# Shaping a minibinder against asparagine synthetase A

The target is asparagine synthetase A from Gammaproteobacteria.

Target sequence: MESDTNNNAPADQAITQVLAAEREARAQVEQCREEAAQQLKQARLHAARVRQRTDHRITRVHRLCLATSRHELDALRRERHEALMERLARLQPDEQRLEQAAQRLAMELIMGEAEKPPP

Starting binder: PISEEEKELDKQLLKRLIKRQIRKIRKKLMELAEALAEGDVEGIKRNILEIDAAMDNYLIYRNALRSLGGSFDEEEFERLERIAERAIRRIFGD

In silico complex, binder last:
């Protein structure tokens, strides 16, 4: 059992004040960590809601695209694609023709179309 | 039934998808020009098919946008479509 004397009261006050300051500093750090954790949790919940709404909108737009694609239009697009593939399979490269095509395409992309006013 | 606000957000998404297809068509036309200059036959075929697919996606998104009452300026797509058509005719000697 420890006993104090009256002559040690200033040293006991100094020790008590240091311990109280240490407890207060630890409490402030803990409160800051708790506040940061709560803010992070709220940010994560918000991000999840945004992702969910975005996914729902993408899904709804995809369904709309499917619903507005008519069977007849899809068939025409398939026929055009198949015809294109058959044409490409029969492509016989002509170096001069390909070089001329490259030059014209590049010019039209860089300078725009070579359009003239109608007479 | 969806709200007018949700319908407007759907229109905005479709416009972004449309713009992405237009940029893809332009990019692939530039790559087609490079493949033609190099005589890269497989690159030519690949870029033509990718342009065709991007034009199909454009039409799908445009039709969906129209079904919601939306519209946009189609001038750039129509210009790129004409450029692509002329390029393909030149490639095949038509």
């Amino acid at each position: 059992m420890e006993s104090d004397t009256n002559n040690n009261a200033p040293a006991d006050q100094a020790i008590t004040q240091v311990l109280a300051a240490e407890r207060e500093a630890r409490a402030q750090v803990e409160q800051c960590r708790e506040e940061a954790a709560q803010q992070l949790k709220q940010a994560r919940l918000h991000a999840a809601r945004v992702r969910q709404r975005t996914d729902h909108r993408i899904t709804r737009v995809h369904r709309l695209c499917l619903a507005t694609s008519r069977h007849e239009l899809d068939a025409l697009r398939r026929e055009r694609h198949e015809a294109l593939m058959e044409r490409l399979a029969r492509l016989q490269p002509d170096e001069q023709r390909l070089e001329q095509a490259a030059q014209r395409l590049a010019m039209e992309l860089i300078m725009g179309e070579a359009e003239k006013p109608p007479p | 039934p969806i709200s007018e606000e949700e319908k407007e957000l759907d229109k905005q998404l479709l416009k972004r998808l449309i713009k992405r297809q237009i940029r893809k068509i332009r990019k692939k036309l530039m790559e087609l020009a490079e493949a033609l200059a190099e005589g890269d036959v497989e690159g030519i075929k690949r870029n033509i098919l990718e342009i065709d697919a991007a034009m199909d996606n454009y039409l799908i998104y445009r039709n969906a946008l129209r079904s919601l009452g939306g519209s946009f300026d189609e001038e750039e797509f129509e210009r790129l479509e004409r450029i692509a058509e002329r390029a393909i005719r030149r490639i095949f000697g038509d």

Every structure and change in binding here is computed, not measured.

## The binder's ends and the target's Arg57 patch

Trial 1 makes I2F+L14N+D94F. Binder Ile2 and Leu14 touch target Arg60 and Val61, while Asp94 forms a salt bridge with target Arg87. Is the variant stronger or weaker than the starting design?

Prediction: Weaker, so the start remains the running best. Phe2 moves to target Arg53, Asn14 has no steady partner, and Phe94 only grazes Arg87. Lost salt bridges, including those from binder Glu6 to target Arg57 and Arg60, probably contribute.

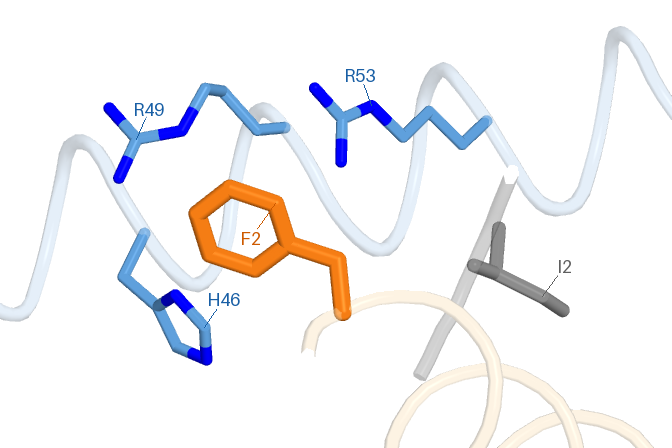
I2F near target Arg49 and Arg53, with the old binder overlaid on the new pose (old side chain gray, new orange, target blue). Here and below, any dashes link polar atoms that lie close in one sampled model; the text goes by what most predictions agree on, which may be fewer bonds.

Trial 2 makes L80N+I83S+D94Y. Binder Leu80 grazes target Leu109, Ile83 touches Glu108, Leu109 and Glu113, and Asp94 pairs with Arg87. Would this variant bind less well than the running best?

Prediction: Yes, less well. Asn80 makes no steady contact, while Ser83 and Tyr94 hydrogen-bond to target Glu108 and Arg87. The terminal salt bridge is missing again and may be hard to replace.

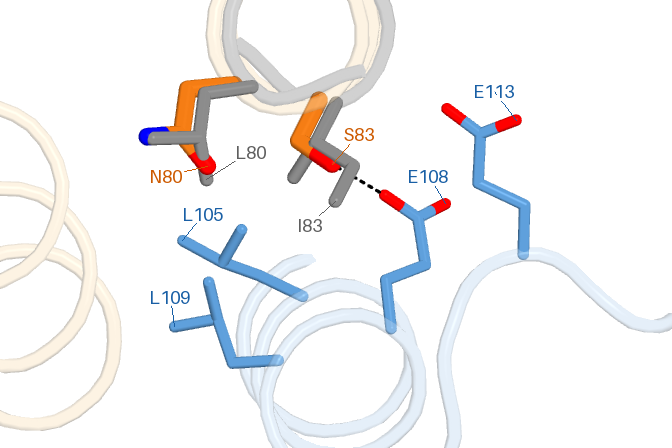
I83S+L80N near target Leu105, Glu108, Leu109 and Glu113.

In trial 3, binder Leu13 starts against target Arg57, Ile58 and Val61, Ile44 against Leu98, and Arg86 paired with Glu108 and Glu113. What would you expect from L13D+I44F+R86K?

Prediction: Roughly unchanged binding. Asp13 pairs with target Arg57 and Phe44 also reaches Leu91, perhaps offsetting the salt bridges that Lys86 gives up. Ties are not carried forward.

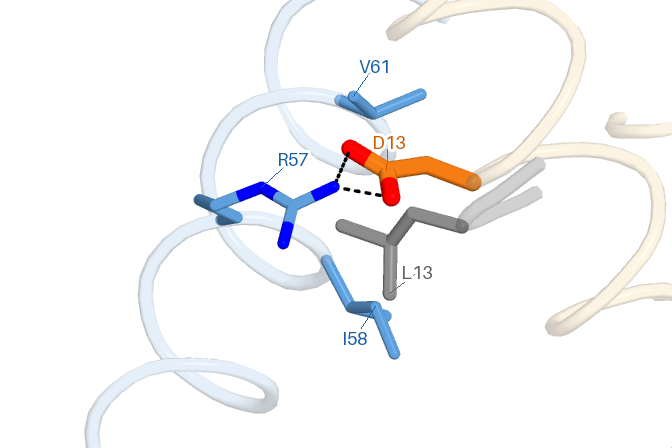
L13D beside target Arg57, Ile58 and Val61.

In trial 4, binder Asp10 starts paired with target Arg57 and Arg60, Leu32 rests on Leu105, and Leu36 on Leu98, Ala101 and Ala102. Does D10P+L32H+L36R compromise recognition?

Prediction: Yes, severely. No reliable pose emerges, so contacts cannot explain it. Proline may disrupt the first helix, and arginine may fit poorly against the nonpolar patch.

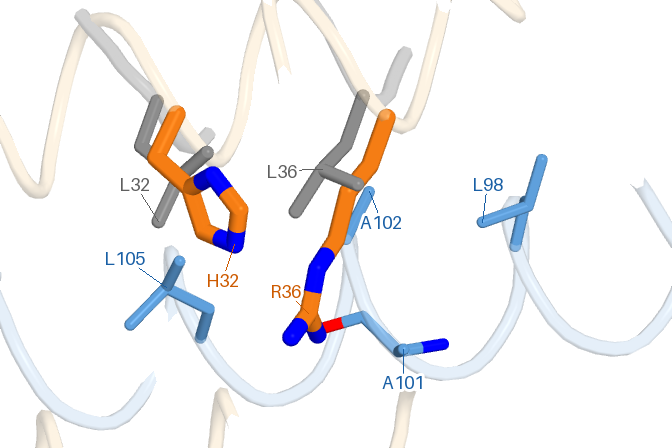
L36R+L32H with target Leu98, Ala101, Ala102 and Leu105.

## Around target Cys65 and Leu88

Trial 5 makes L32M+I60Y+R82Y. Binder Leu32 touches target Leu105, Ile60 touches Cys65 and Arg77, and Arg82 pairs with Glu113. Do these substitutions damage the interface?

Prediction: No, binding likely holds. Met32 keeps target Leu105, Tyr60 keeps Cys65, and Tyr82 finds Glu115 and Pro117. The new packing may compensate for the lost charge pair.

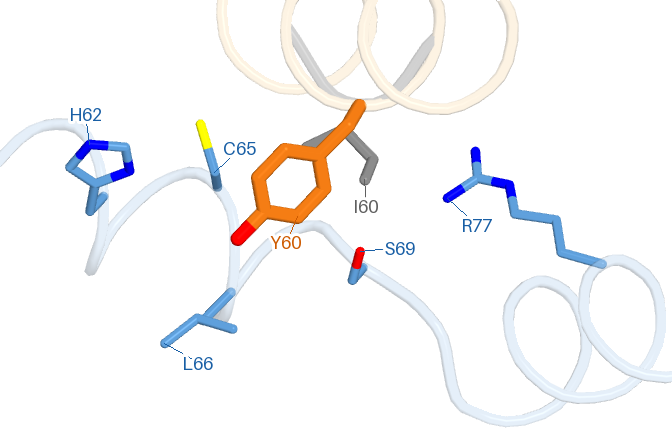
I60Y near target Cys65, Ser69 and Arg77.

Trial 6 makes L13K+R82N+F92Y. Binder Leu13 lies on the target's Arg57 patch, Arg82 pairs with Glu113, and Phe92 covers Arg87, Leu88 and Leu91. Is this variant stronger or weaker?

Prediction: Weaker. Lys13 only brushes target Val61, Asn82 disengages, and Tyr92 trades Leu88 for a hydrogen bond to Arg87's backbone. Binder Glu6 and Asp10 also lose salt bridges, suggesting that lysine suits this positive patch less than aspartate does.

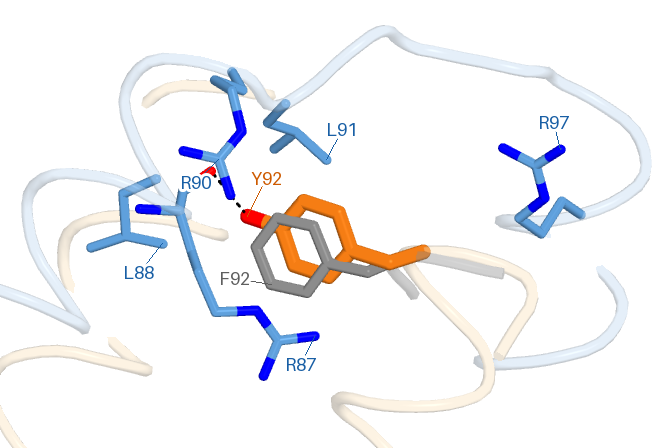
F92Y beside target Arg87, Leu88 and Leu91.

Trial 7 makes A33E+I48V+F92R. Binder Ala33 touches target Leu105, Ile48 touches Leu84 and Leu88, and Phe92 spans Arg87, Leu88 and Leu91. Would the variant bind less well?

Prediction: Yes, far less well. Val48 keeps both partners, but Glu33 brings charge against target Ala102, Leu105 and Ala106. Arg92 leaves the leucines and sits beside target Arg87, which loses its bridge to binder Asp94. Poorly placed charge is a likely cause.

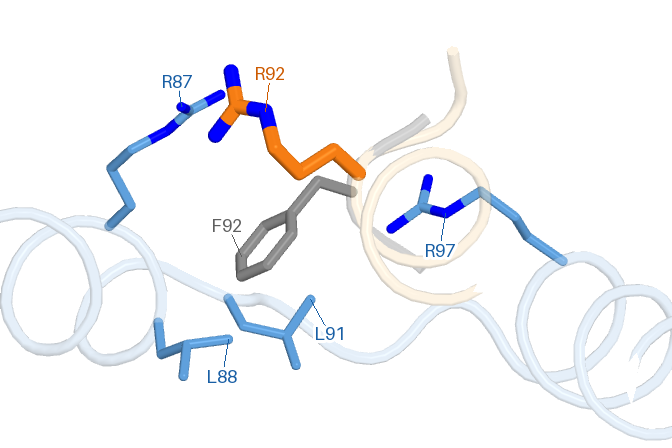
F92R beside target Arg87, Leu88 and Leu91.

In trial 8, binder Leu29 starts on target Leu109, and Leu49 on Leu84, Met85 and Leu88. Binder Ile91 touches target Leu91 and hydrogen-bonds through its backbone to Arg97. What would you expect from L29V+L49Y+I91F?

Prediction: Much weaker binding, likely. With no dependable pose, the cause is uncertain, though shrinking one nonpolar side chain and enlarging two could spoil the fit.

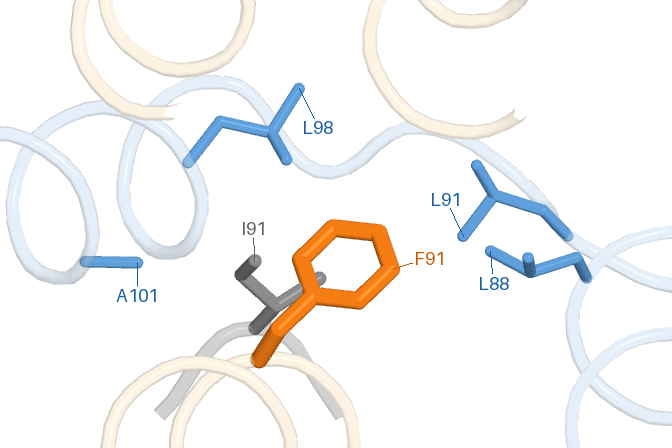
I91F with target Leu88, Leu91, Leu98 and Ala101.

## The target helix from Arg97 to Glu113

In trial 9, binder Tyr61 starts on target Cys65 and Asn63 grazes Thr68. Binder Arg90 touches target Ala101 and Arg104 and pairs with Glu108. Does Y61F+N63D+R90A compromise recognition?

Prediction: No, recognition is about the same. Phe61 keeps target Cys65, Asp63 stays peripheral, and Ala90 keeps only Ala101. Relief from repulsion by Arg104 may balance the lost salt bridge.

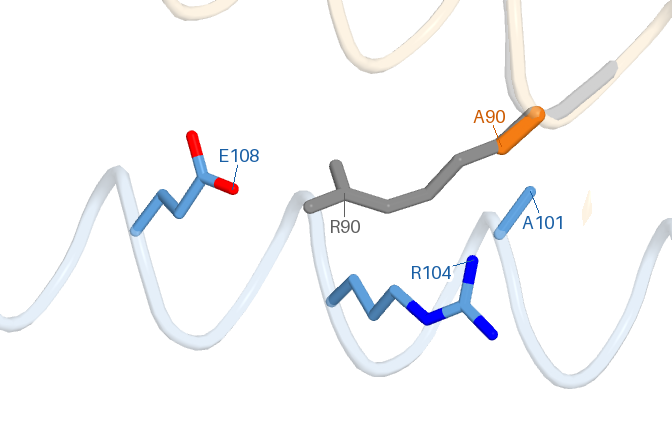
R90A near target Ala101, Arg104 and Glu108.

Trial 10 makes R26Q+L29Y+I91L. Binder Leu29 rests on target Leu109, which Arg26 grazes, and Ile91 meets target Leu91 and Arg97. Does this damage the interface?

Prediction: Yes, binding likely suffers. Tyr29 adds target Leu105, but Gln26 disengages and the binder's new Leu91 makes only glancing contacts. Binder Leu36, Leu49 and Ile60 each lose a partner, suggesting that the altered shapes disturb packing more widely.

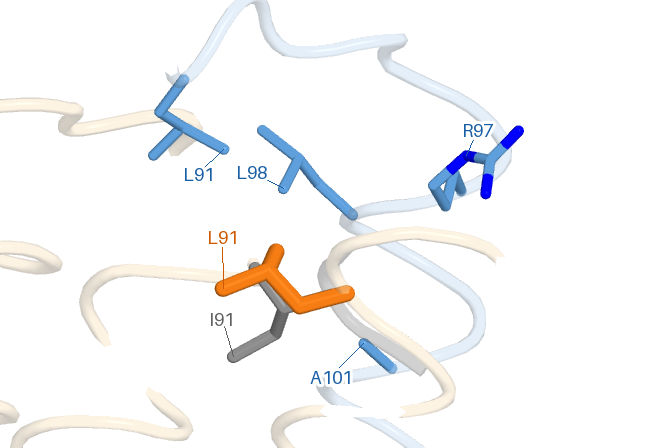
I91L near target Leu91, Arg97 and Leu98.

Trial 11 makes L36E+R79Q+I83L. Binder Leu36 covers target Leu98, Ala101 and Ala102, Arg79 touches Glu113, and Ile83 touches Glu108, Leu109 and Glu113. Is the variant stronger or weaker?

Prediction: Neither, about on par. Glu36 loses target Leu98 but keeps both alanines and hydrogen-bonds to Ala102's backbone, which may compensate. Gln79 only skims Glu113, while Leu83 exchanges it for Leu105.

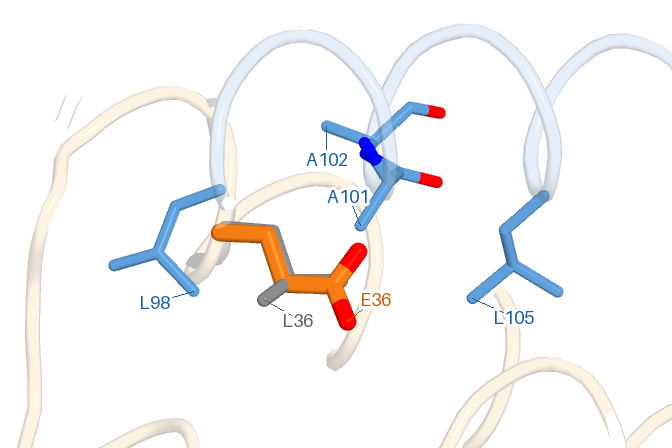
L36E against target Leu98, Ala101 and Ala102.

Trial 12 makes R90F+F92L+G93R. Binder Arg90 pairs with target Glu108, Phe92 covers Arg87, Leu88 and Leu91, and Gly93 grazes Arg97. Would this variant bind less well?

Prediction: No, about as well. Phe90 lies along target Arg97, Gln100, Ala101 and Arg104, and Arg93's backbone hydrogen-bonds to Arg97 despite their like charges. Leu92 keeps all three partners, so nonpolar character may matter more there than a ring.

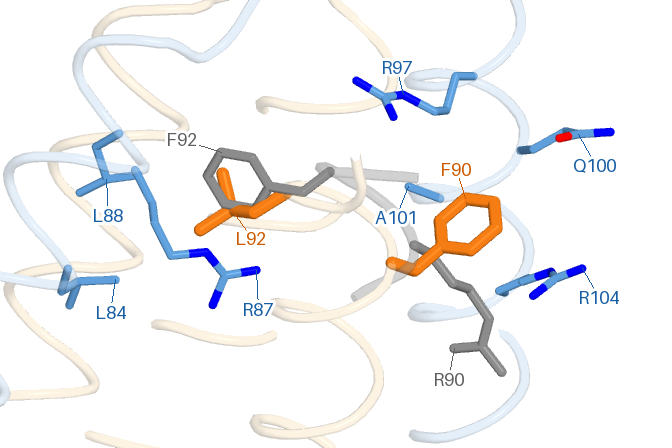
R90F+F92L near target Arg87, Leu88, Ala101 and Arg104.

## Target His62 and Leu109

In trial 13, binder Asp10 starts paired with target Arg57 and Arg60, Val41 touches Pro93, and Ile83 touches Glu108, Leu109 and Glu113. What would you expect from D10E+V41R+I83N?

Prediction: Stronger binding, probably, and all three substitutions enter the running best. Glu10 hydrogen-bonds to target His62, Arg41 keeps Pro93, and Asn83 makes only light contact. Binder Leu13 also shifts to His62, while Leu29 and Lys45 gain target Leu105 and Leu91. The longer acid may favor this arrangement, though no substitution is tested alone.

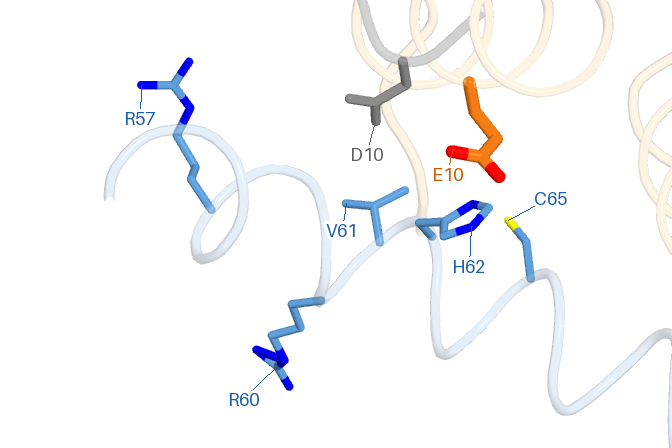
D10E near target Arg57, Arg60, Val61 and His62.

In trial 14, binder Leu13 starts on target His62 and Leu32 on Leu105, while Asn83 skims Leu105, Glu108 and Leu109. Does L13M+L32V+N83F compromise recognition?

Prediction: Yes, recognition is compromised. Met13 and Val32 keep their partners, and Phe83 settles against all three of its neighbors. However, binder Arg26, Leu29 and Ile44 lose contacts along that target helix, which may outweigh the gain.

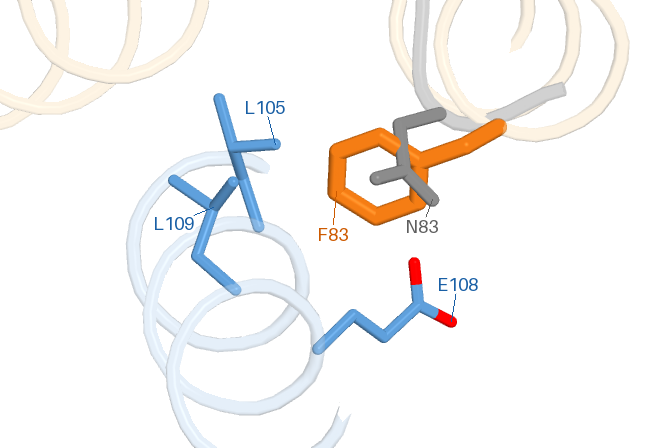
N83F against target Leu105, Glu108 and Leu109.

Trial 15 makes E42K+N83I+I88E. Binder Glu42 has no steady partner, Asn83 skims the area around target Leu109, and Ile88 rests on target Arg87. Does this damage the interface?

Prediction: Yes, binding likely suffers greatly. Ile83 contacts target Glu108 and Leu109, but neither Lys42 nor Glu88 engages. The pose shifts, and binder Glu10 and Leu13 leave target His62. Since the starting design accommodates Ile83, lost packing at position 88 is a plausible contributor.

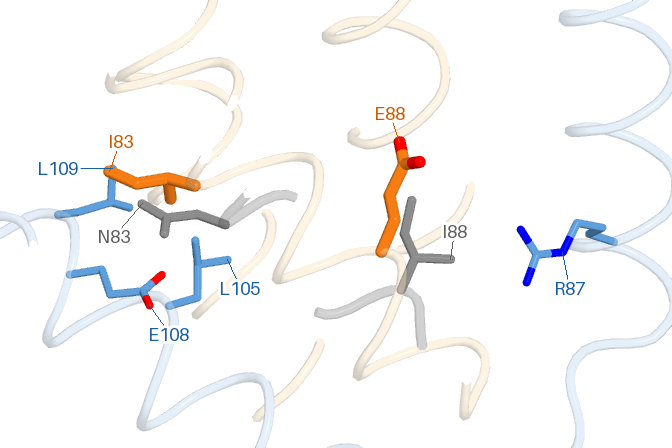
N83I+I88E near target Arg87, Glu108 and Leu109.

## Target Arg80 and the patches on either side

Trial 16 makes D56R+I60V+R79E. Binder Asp56 pairs with target Arg77 and Arg80, Ile60 contacts Ser69, Arg70 and Arg77, and Arg79 touches Gly112. Is the variant stronger or weaker?

Prediction: Much weaker. Val60 moves to target Cys65, Glu79 to Glu113, and Arg56 sits against Arg80. Replacing two salt bridges with repulsion is probably costly.

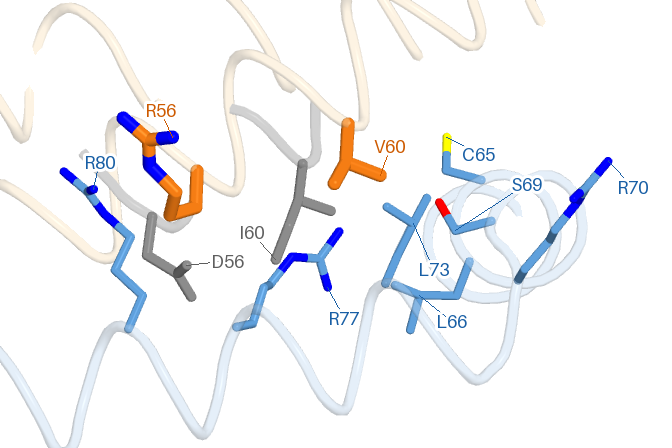
I60V+D56R near target Cys65, Arg77 and Arg80.

Trial 17 makes M30F+I88M+R89S. Binder Met30 touches target Leu109, and Ile88 rests on target Arg87, which Arg89 grazes. Would this variant bind less well?

Prediction: No, it would bind better, and it becomes the running best. Phe30, Met88 and Ser89 keep their predecessors' partners, so the contacts do not explain the gain. A closer nonpolar fit is one possibility.

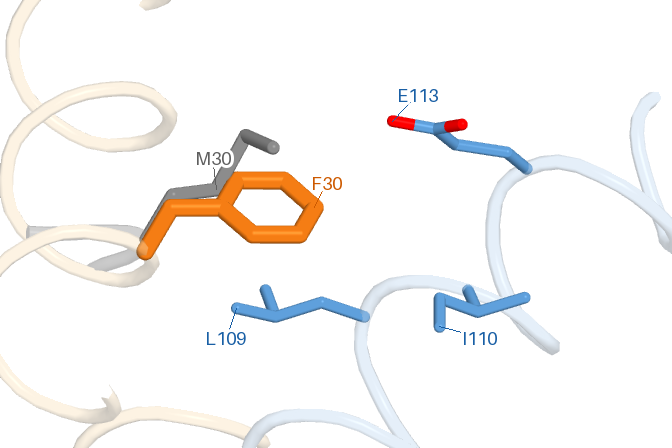
M30F near target Leu109, Ile110 and Glu113.

In trial 18, binder Leu9 starts on target Ile58, Glu10 contacts Val61 and His62, and Met55 grazes Arg80. What would you expect from L9V+E10A+M55S?

Prediction: Much weaker binding, likely. Val9 keeps target Ile58, but Ala10 and Ser55 have no steady partners, and binder Arg41 and Lys45 lose target Leu91. The missing His62 hydrogen bond probably contributes.

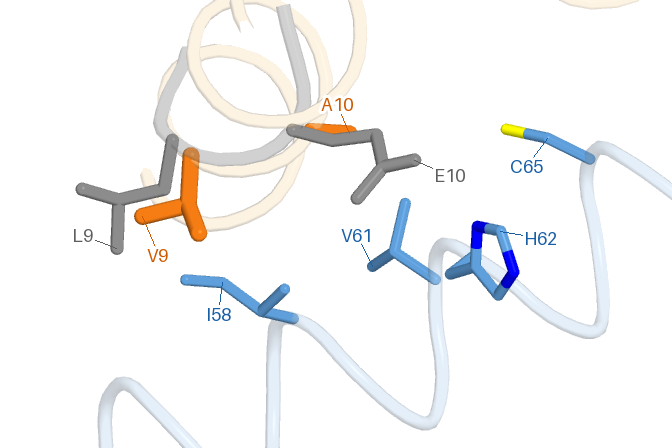
E10A+L9V near target Ile58, Val61 and His62.

In trial 19, binder Leu36 starts on target Leu98, Ala101 and Ala102, Asp52 pairs with Arg80, and Arg79 touches Gly112. Does L36F+D52K+R79E compromise recognition?

Prediction: Yes, severely. The pose is too uncertain to read, but Lys52 could repel target Arg80, and Phe36 could crowd the alanines.

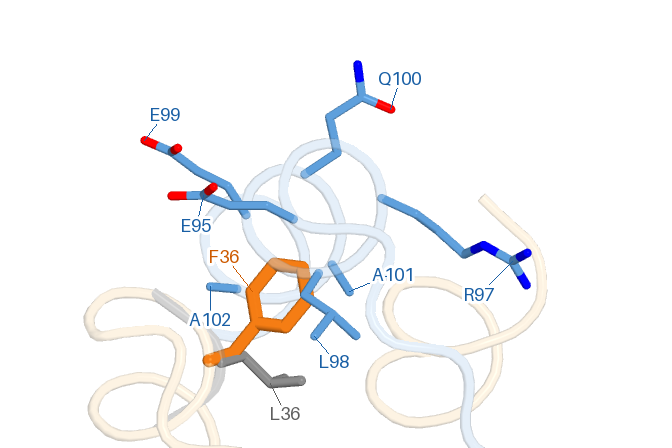
L36F near target Leu98, Ala101 and Ala102, with the variant overlaid on the earlier design's pose.

## What this target wants

The best design overall comes from trial 17 and carries D10E+M30F+V41R+I83N+I88M+R89S. It is predicted to bind better than the start, with a confidently modelled interface.

Final binder: PISEEEKELEKQLLKRLIKRQIRKIRKKLFELAEALAEGDREGIKRNILEIDAAMDNYLIYRNALRSLGGSFDEEEFERLERNAERAMSRIFGD

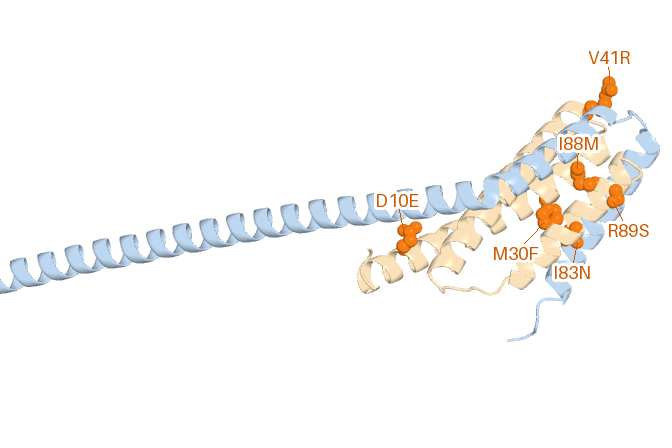
The final complex, with the target pale blue, the binder pale orange and side chains that differ from the start as orange spheres.

Because the substitutions come in groups, preferences at single positions are inferences. The predictions favor acids at binder positions 52 and 56, facing target Arg80 and Arg77, and at 94, facing Arg87. At position 10 they favor glutamate, which reaches target His62.

They also favor well-fitted nonpolar side chains. Binder Leu29, Phe30, Leu32, Ala33 and Leu36 cover the target helix from Leu98 to Leu109, while binder Ile48, Leu49, Met88 and Phe92 cover the target from Leu84 to Leu91. Methionine at 32, glutamate at 36 and leucine at 92 appear tolerated. Position 90 is permissive, and 83 need not be nonpolar.

The predictions disfavor positive charge at binder positions 36, 52, 56 and 92, proline or alanine at 10, glutamate at 33, 79 or 88, and the replacements tried for Leu29 and Ile91.